# Editing a minibinder against glutamyl-tRNA amidotransferase

Target, glutamyl-tRNA amidotransferase: MTLFDKIQSDLKEAQLKQEQLKVSTLRLLLSEIRYAEIQKRQGERSELSDDEIILVVQREVKKRKEAAAGFKQGGRIEAADKEENEAKILEEYLPQQLSDEELTKLVEQAITDTGAASISEMGKVIGLVMGQVKGRSDGARISALVQQRVKQKLING

Starting binder, the first reference: DEEEEEDFIETMAEAAFRRILQEEEDELYDILDEEAKKDGGDDEEVEELEEAIEDFFEYVMFDFRRALRYIMFRRRDRYRRRRR

The two are predicted to dock like this:
Amino acid sequence: MTLFDKIQSDLKEAQLKQEQLKVSTLRLLLSEIRYAEIQKRQGERSELSDDEIILVVQREVKKRKEAAAGFKQGGRIEAADKEENEAKILEEYLPQQLSDEELTKLVEQAITDTGAASISEMGKVIGLVMGQVKGRSDGARISALVQQRVKQKLING
Amino acid sequence: DEEEEEDFIETMAEAAFRRILQEEEDELYDILDEEAKKDGGDDEEVEELEEAIEDFFEYVMFDFRRALRYIMFRRRDRYRRRRR
Repeated sequence: MTLFDKIQSDLKEAQLKQEQLKVSTLRLLLSEIRYAEIQKRQGERSELSDDEIILVVQREVKKRKEAAAGFKQGGRIEAADKEENEAKILEEYLPQQLSDEELTKLVEQAITDTGAASISEMGKVIGLVMGQVKGRSDGARISALVQQRVKQKLING
Repeated sequence: DEEEEEDFIETMAEAAFRRILQEEEDELYDILDEEAKKDGGDDEEVEELEEAIEDFFEYVMFDFRRALRYIMFRRRDRYRRRRR
């Protein structure tokens, strides 16, 4: 059973249970997946893999959390709460997140495998790690760690 | 920096629009539920209308996000070119 099939099944169940926020959230998620398929444009049917769907979910969770913080800052507490609740619904589709130690090992291995020695080569390292984590870490966390480790390697020689 | 600030603006614009659409959708559901109760309304017809409303708001949200991303992409591209 694909992740797409699970999301669709969960949507149908939420509709039967009249869980309105979950219905709205999952319908918008499926719309985002369809949009990503259009952007991929590989042949007439550009279905996303489970790994690609996880990236969509990860992005949508990040957006909700950032929106919640922004609404709180603006005094819109009810809007912030709705964004947080939607984020929780979406987080159920993400795999278990990597620990800092696990992610650090992946980043250091990627630096070694690519031979990256400069800040200009960080993009290659980031891309390699992104492909390996498969939604178990967000890109900001990866980017920050890669930047830190590449800078440390430059200092230590 | 400016790219992170533009990502935040896009996120907040999308979130604000999502909140507006959800509030309007909820209000329409309340109206339909009240009408279904009044004169022995046809539950099947009400359900069909509710699905149409859900489809409509999903479509409007899709178009809004597409337009917003296009506008923000053009703005980011112009900004990067000017810094060069």

Every structure and outcome here is computed; none comes from a measurement.

## 1. p.Tyr59Gly

Tyr59, on the binder's second helix, has no lasting contact with the target. The edit p.Tyr59Gly is predicted to be beneficial, and this mutant becomes the reference. Gly59 makes no stable contact either, but binder Glu54 gains a hydrogen bond to target Gln15, so the effect is probably indirect.

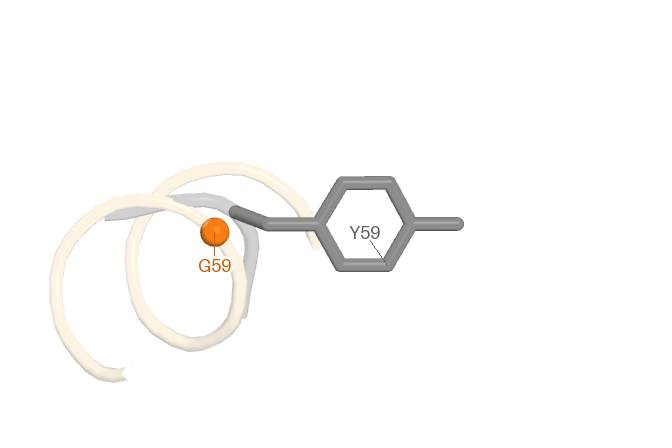
The p.Tyr59Gly site, with the old side chain gray and the new residue orange; target residues, blue in close-ups, are too distant to appear. In every panel, a dashed line is a polar contact in that particular model; some don't hold up in repeat predictions, and the text doesn't count them.

## 2. p.Thr11Gln/p.Arg18Trp/p.Glu25Gly/p.Glu54Asn

Binder Thr11 rests against target Lys63 and Ala67, and binder Glu25 grazes target Ser24. Salt bridges join binder Arg18 to target Glu83 and Glu86, and binder Glu54 to target Arg27. Replacing all four is expected to reduce affinity sharply. The model cannot place the mutant reliably; lost charge pairing is a plausible cause, though no edit is isolated.

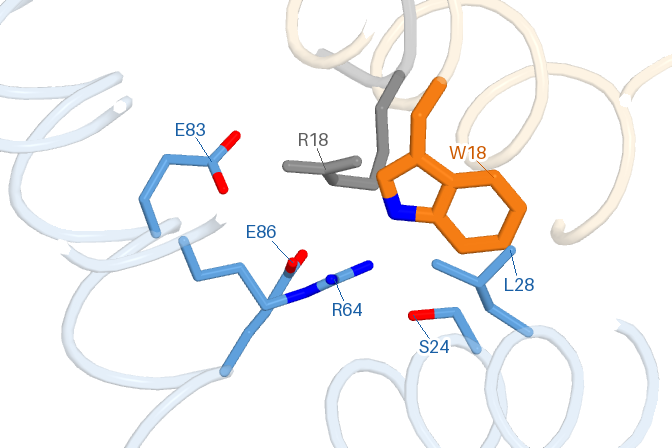
The p.Arg18Trp edit among target Ser24, Leu28, Arg64, Glu83 and Glu86.

## 3. p.Ala15Gly/p.Glu54Gln

Binder Ala15 lies against target Phe71, while binder Glu54 engages target Gln15 and Arg27. By the model, the mutant is far less likely to bind, and its position is uncertain. Glycine removes a methyl group and tends to loosen helices, and glutamine lacks glutamate's charge. Either could account for the result.

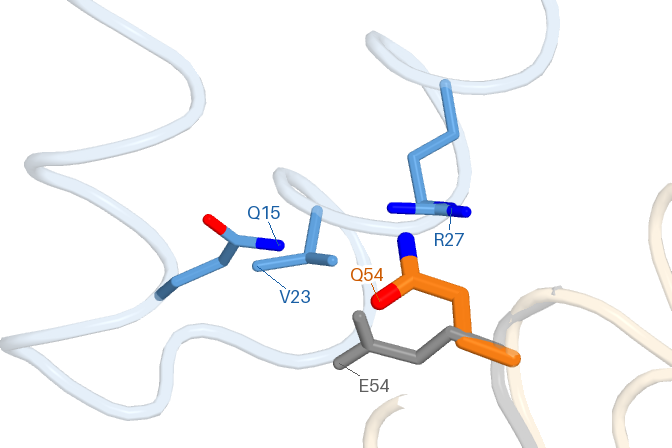
The p.Glu54Gln edit, overlaid on the reference pose, with target Gln15, Val23 and Arg27.

## 4. p.Arg18Tyr/p.Asp26Tyr

Besides forming its salt bridges, binder Arg18 lies along target Leu28 and Arg64. Binder Asp26 only brushes target Gln20. Tyrosine at both positions is predicted to weaken binding greatly. No dependable complex emerges, but the Arg18 edit is the likelier cause, since a neutral ring cannot balance the target's glutamates.

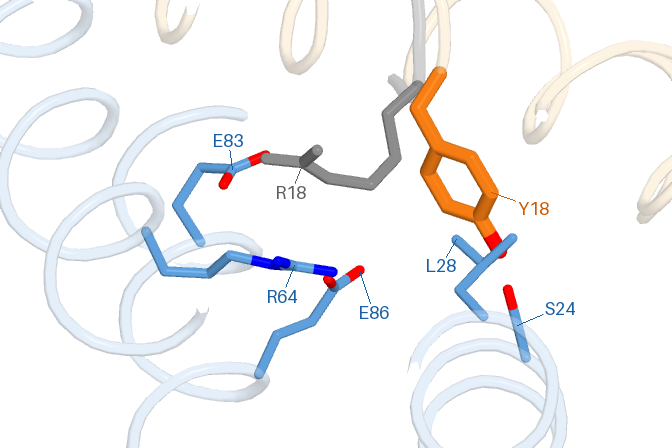
The p.Arg18Tyr edit, overlaid on the reference pose, near target Leu28, Arg64, Glu83 and Glu86.

## 5. p.Ala16Leu/p.Glu25Tyr/p.Phe62Tyr/p.Arg69Leu

Binder Ala16 and Glu25 make glancing contact with target Phe71 and Ser24, respectively. Binder Phe62 and Arg69 both meet target Tyr35, and the arginine also pairs with target Glu32. This set is predicted to be strongly deleterious. With no trustworthy structure, the loss of Arg69's polar contacts cannot be separated from possible crowding by the larger side chains.

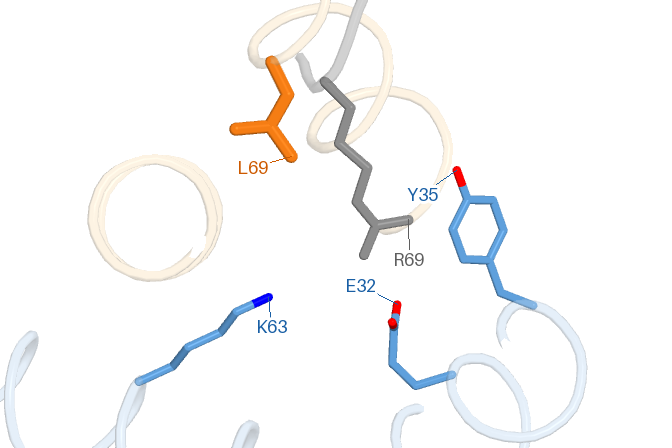
The p.Arg69Leu edit, superimposed on the reference pose, with target Glu32, Tyr35 and Lys63.

## 6. p.Asp7Lys/p.Thr11Ile

On the binder's first helix, Asp7 has no persistent partner and Thr11 touches target Lys63 and Ala67. The pair of edits is expected to enhance affinity, and both enter the reference.

Ile11 sits against target Glu66 and Ala67, while binder Lys7 comes near the similarly charged target Lys62. Isoleucine's larger nonpolar surface may outweigh that repulsion, although neither edit is tested alone.

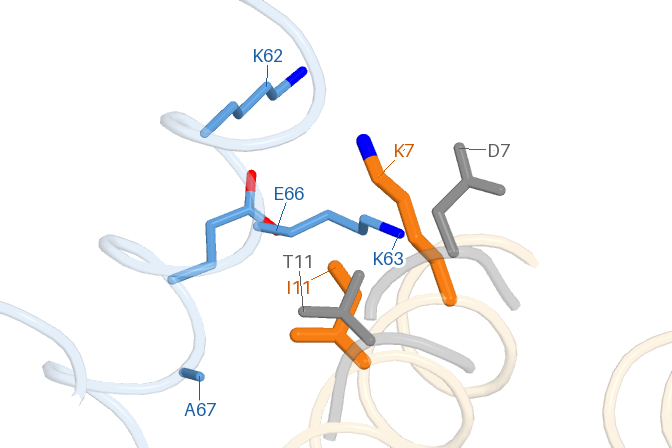
The p.Asp7Lys/p.Thr11Ile edits beside target Lys62, Lys63, Glu66 and Ala67.

## 7. p.Met61Leu

Binder Met61 leans on target Leu28. Leucine in its place is expected to hurt, so the reference keeps methionine. Leu61 still reaches Leu28, and binder Glu58 gains a hydrogen bond to target Ser31. However, binder Glu51 loses a salt bridge to target Arg27, and binder Glu54 its hydrogen bond to target Gln15. In this pose, the branched side chain may seat the helix less well.

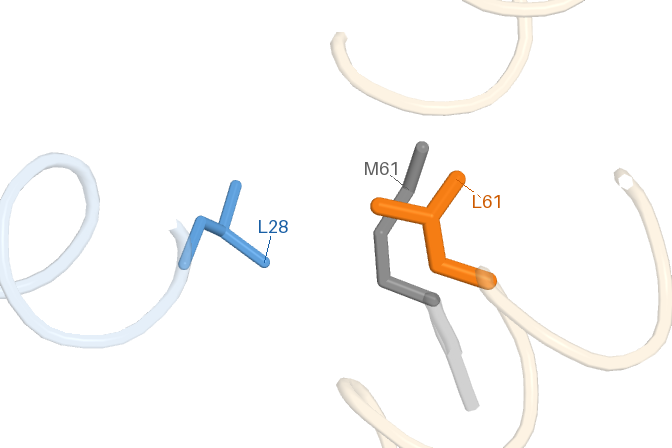
The p.Met61Leu edit next to target Leu28.

## 8. p.Asp55Ala/p.Phe62Val/p.Arg65Tyr/p.Asp77Ala

Binder Asp55 and Arg65 form salt bridges with target Arg27 and Glu32, respectively. Binder Phe62 contacts target Tyr35, and binder Asp77 has no regular partner. The mutant is predicted to weaken binding and is not kept.

The binder shifts, with its Tyr65 hydrogen-bonding to target Glu32 and Lys63 and its Val62 still meeting Tyr35. Ala55 cannot pair with Arg27, and binder Met12, Arg18 and Arg19 lose contact with target Ala67, Glu86 and Phe71, respectively. These losses may outweigh the gains.

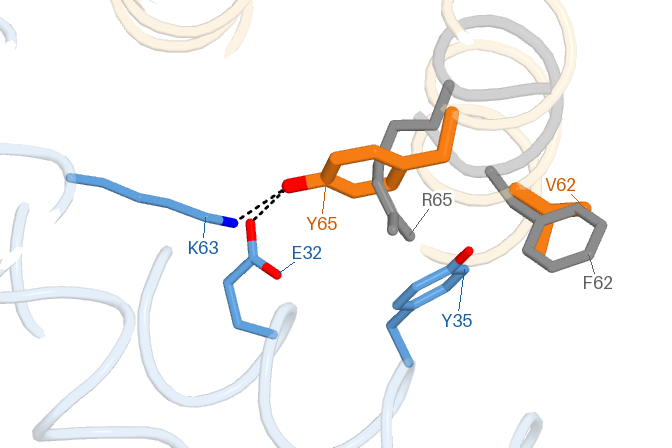
The p.Phe62Val/p.Arg65Tyr edits with target Glu32, Tyr35 and Lys63, the old binder overlaid on the new pose.

## 9. p.Lys7Met/p.Arg18Tyr/p.Glu54Asp/p.Arg69Lys

Binder Lys7 is near target Lys62, and binder Arg69 touches target Tyr35. Binder Arg18 pairs with target Glu83 and Glu86, and binder Glu54 with target Arg27. Together the edits are expected to hurt badly. The model finds no convincing arrangement. As in mutants 2 and 4, an aromatic ring replaces Arg18, which suggests a shared cause.

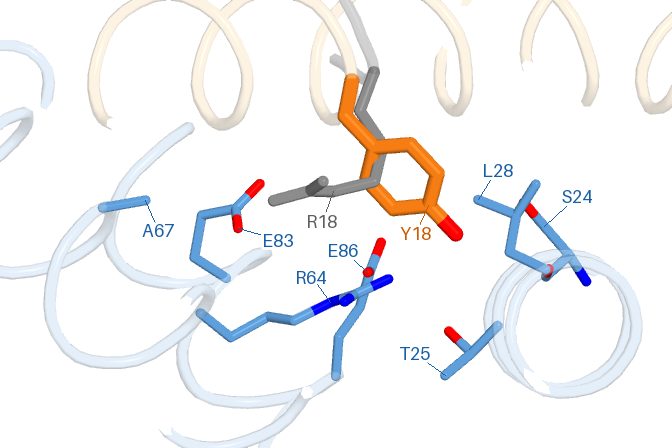
The p.Arg18Tyr edit, superimposed on the reference pose, amid target Leu28, Arg64, Ala67, Glu83 and Glu86.

## 10. p.Glu14Lys/p.Glu54Asp

Binder Glu14 forms a salt bridge with target Lys63, close to target Glu60. Binder Glu54 contacts target Gln15, Val23 and Arg27. The model rates this mutant much less likely to bind and leaves its placement unresolved. Lys14 may repel Lys63, and the shorter Asp54 may fall short of its partners despite keeping the charge.

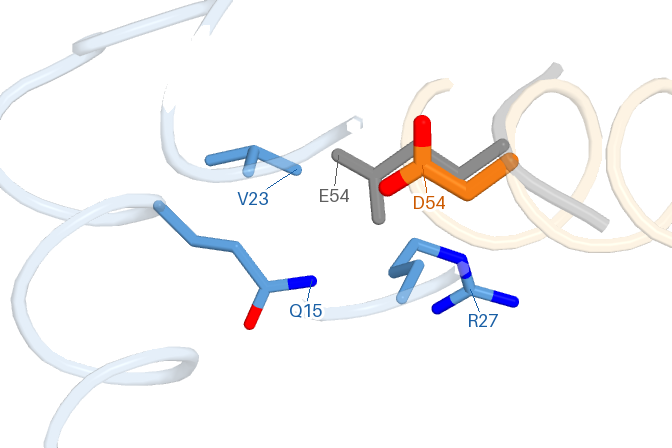
The p.Glu54Asp edit, overlaid on the reference pose, facing target Gln15, Val23 and Arg27.

## 11. p.Glu14Thr/p.Arg19Gln/p.Gln22Met/p.Asp30Tyr

Binder Glu14 pairs with target Lys63, while binder Arg19 lies across target Phe71, Ala79 and Lys82 and bridges to Glu83 and Glu86. Binder Gln22 hydrogen-bonds to target Ser24, and binder Asp30 has no stable contact. The combination is predicted to be highly deleterious. There is no reliable complex to inspect, but removing several polar interactions from one helix is a reasonable explanation.

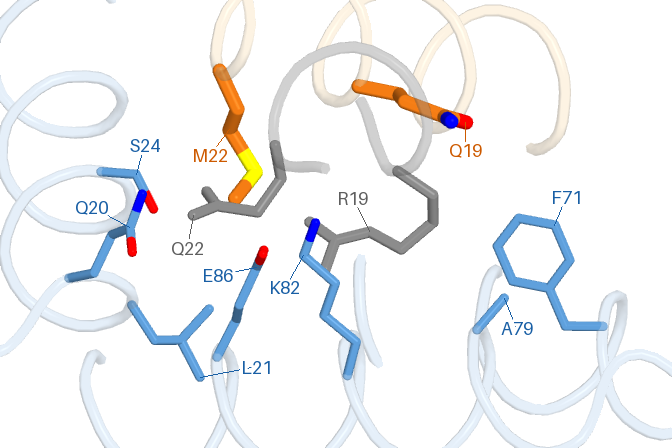
The p.Arg19Gln/p.Gln22Met edits with target Ser24, Phe71, Ala79, Lys82 and Glu86.

## 12. p.Leu21Phe/p.Met61Leu/p.Phe62Thr/p.Arg65Tyr

Binder Leu21 has no lasting contact, whereas binder Met61, Phe62 and Arg65 meet target Leu28, Tyr35 and Glu32, respectively. Arg65 also sits near the positive charge of target Lys63. These edits are predicted to strengthen binding, and the mutant becomes the reference.

The binder settles into a different pose. Its Phe21 covers target Leu28 and Ser31, Leu61 moves to target Ser31, Glu32 and Tyr35, and Thr62 stays with Tyr35. Tyr65 hydrogen-bonds to both Glu32 and Lys63, as suits a neutral hydroxyl that can donate and accept. Binder Lys7 also gains a salt bridge to target Glu66.

Leu61 alone, and Tyr65 in other company, are predicted to be deleterious in mutants 7 and 8, so context appears to matter. Phe21 may compensate at Leu28 as Leu61 moves away, but the gain can be assigned only to the set.

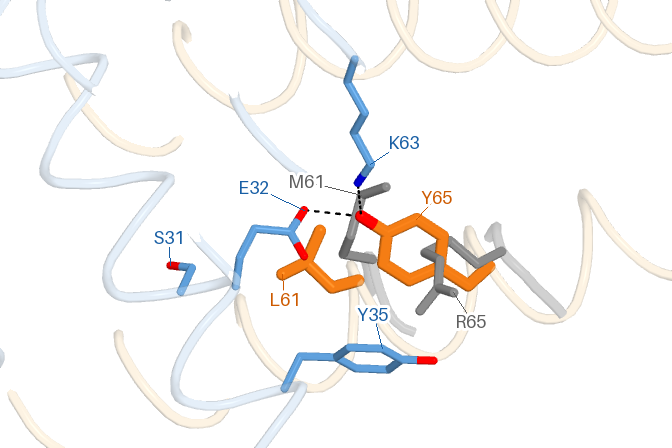
The p.Met61Leu/p.Arg65Tyr edits with target Ser31, Glu32, Tyr35 and Lys63, the old binder superimposed on the new pose.

## 13. p.Phe8Tyr/p.Ala15Ser/p.Phe21Val/p.Glu25Gln

Binder Phe8 and Ala15 rest on target Gly70 and Phe71, respectively. Binder Phe21 covers target Leu28 and Ser31, and binder Glu25 hydrogen-bonds to that serine and the leucine's backbone. The mutant is predicted to be neutral, and the reference stands.

Tyr8 and Gln25 preserve the old contacts, Ser15 adds a hydrogen bond to target Glu83, and Val21 scarcely reaches Leu28. Gains and losses may cancel, or the ring at position 21 may be dispensable.

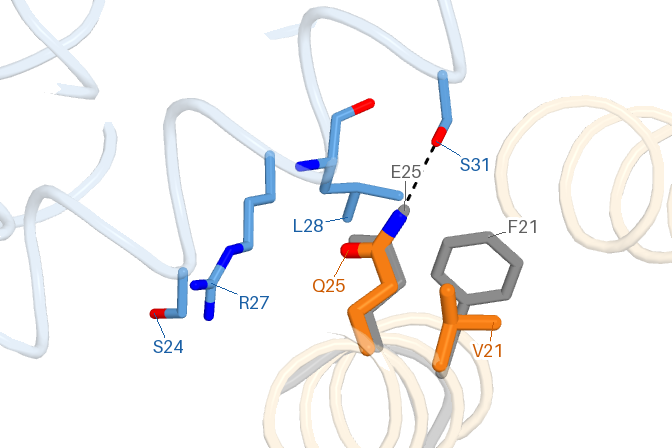
The p.Phe21Val/p.Glu25Gln edits beside target Ser24, Arg27, Leu28 and Ser31.

## 14. p.Arg18Trp/p.Arg19Lys

Both binder arginines form salt bridges with target Glu83, and Arg19 also reaches target Glu86. Editing them is expected to reduce affinity severely. The mutant cannot be positioned with any certainty. Because lysine retains the charge at position 19, suspicion again falls on the aromatic at 18, though lysine may also be a poor substitute for arginine's broad hydrogen-bonding group.

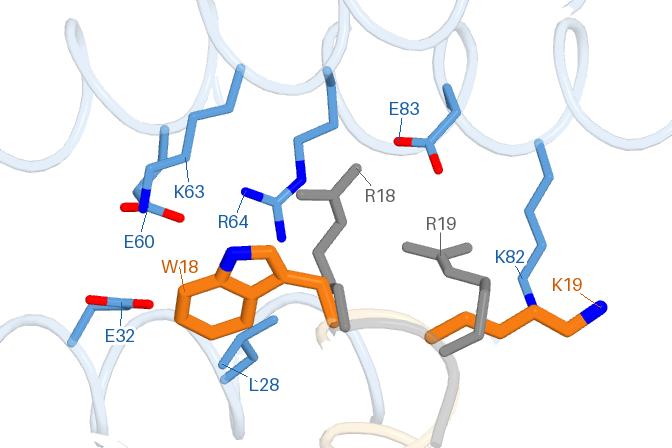
The p.Arg18Trp/p.Arg19Lys edits, overlaid on the reference pose, near target Leu28, Arg64, Lys82 and Glu83.

## 15. p.Arg75Ile/p.Asp77Ala

Arg75 and Asp77, late in the binder's second helix, do not engage the target in any sustained way. The edits are expected neither to help nor to hurt, and are not carried forward. The new residues also lack stable contacts, which probably explains the tolerance.

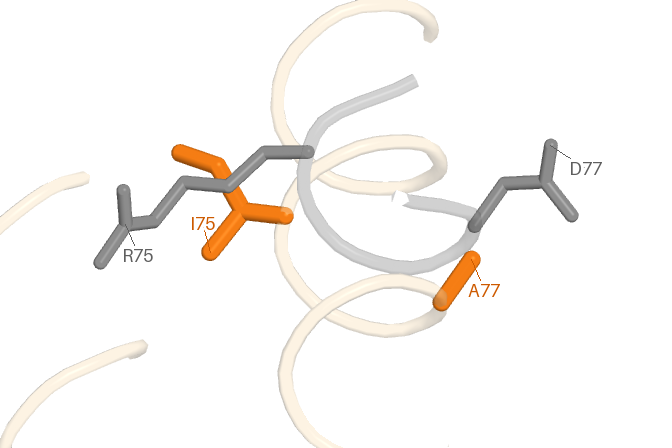
The p.Arg75Ile/p.Asp77Ala edits, with no target residue near enough to show.

## 16. p.Asp33Tyr

Binder Asp33 hydrogen-bonds to target Gln15 and forms a salt bridge with target Arg27. Tyrosine here is predicted to weaken binding greatly, leaving the reference unchanged. Tyr33 holds neither partner, binder Asp30 loses its own bridge to Arg27, and binder Glu25 loses its hydrogen bonds to target Leu28 and Ser31. Some contacts appear elsewhere, but this single edit suggests that Asp33 anchors its stretch of helix.

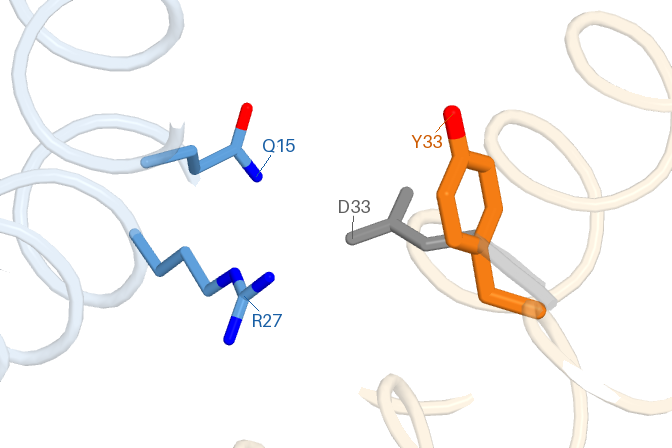
The p.Asp33Tyr edit with target Gln15 and Arg27.

## Final design

Mutant 12 is the best overall and, by the model, far more likely to bind than the starting binder. Through mutants 1, 6 and 12 it accumulates p.Asp7Lys/p.Thr11Ile/p.Leu21Phe/p.Tyr59Gly/p.Met61Leu/p.Phe62Thr/p.Arg65Tyr.

Final sequence: DEEEEEKFIEIMAEAAFRRIFQEEEDELYDILDEEAKKDGGDDEEVEELEEAIEDFFEGVLTDFYRALRYIMFRRRDRYRRRRR

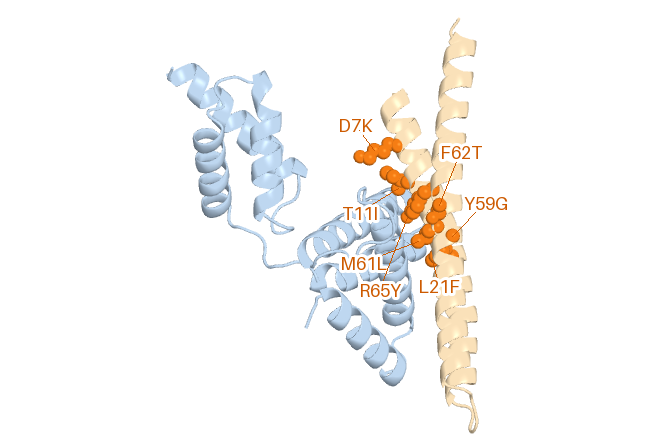
The final complex, with the target pale blue, the binder pale orange and side chains that differ from the start as orange spheres.

## What the target wants from a binder

The predictions favor complementary charges at two sites. Target Arg27 suits acidic partners, supplied in the final pose by binder Asp26, Asp30 and Asp33, with the clearest evidence for Asp33. Target Glu83 and Glu86 suit arginines at binder positions 18 and 19. Binder Glu54, which moves from target Arg27 to Arg34 with the change of pose, also seems worth keeping, although neither it nor the arginines are edited alone.

Around these sites, the model favors nonpolar or aromatic side chains at binder positions 8, 11 and 12, against target Ala67, Gly70 and Phe71, with a small alanine or serine at 15. Binder Leu61, Thr62 and Tyr65, introduced together with Phe21, suit the surface around target Glu32 and Tyr35.

The predictions argue against tyrosine at binder position 33, aromatics at 18, leucine at 61 without accompanying edits, and combinations that strip salt bridges from the first helix.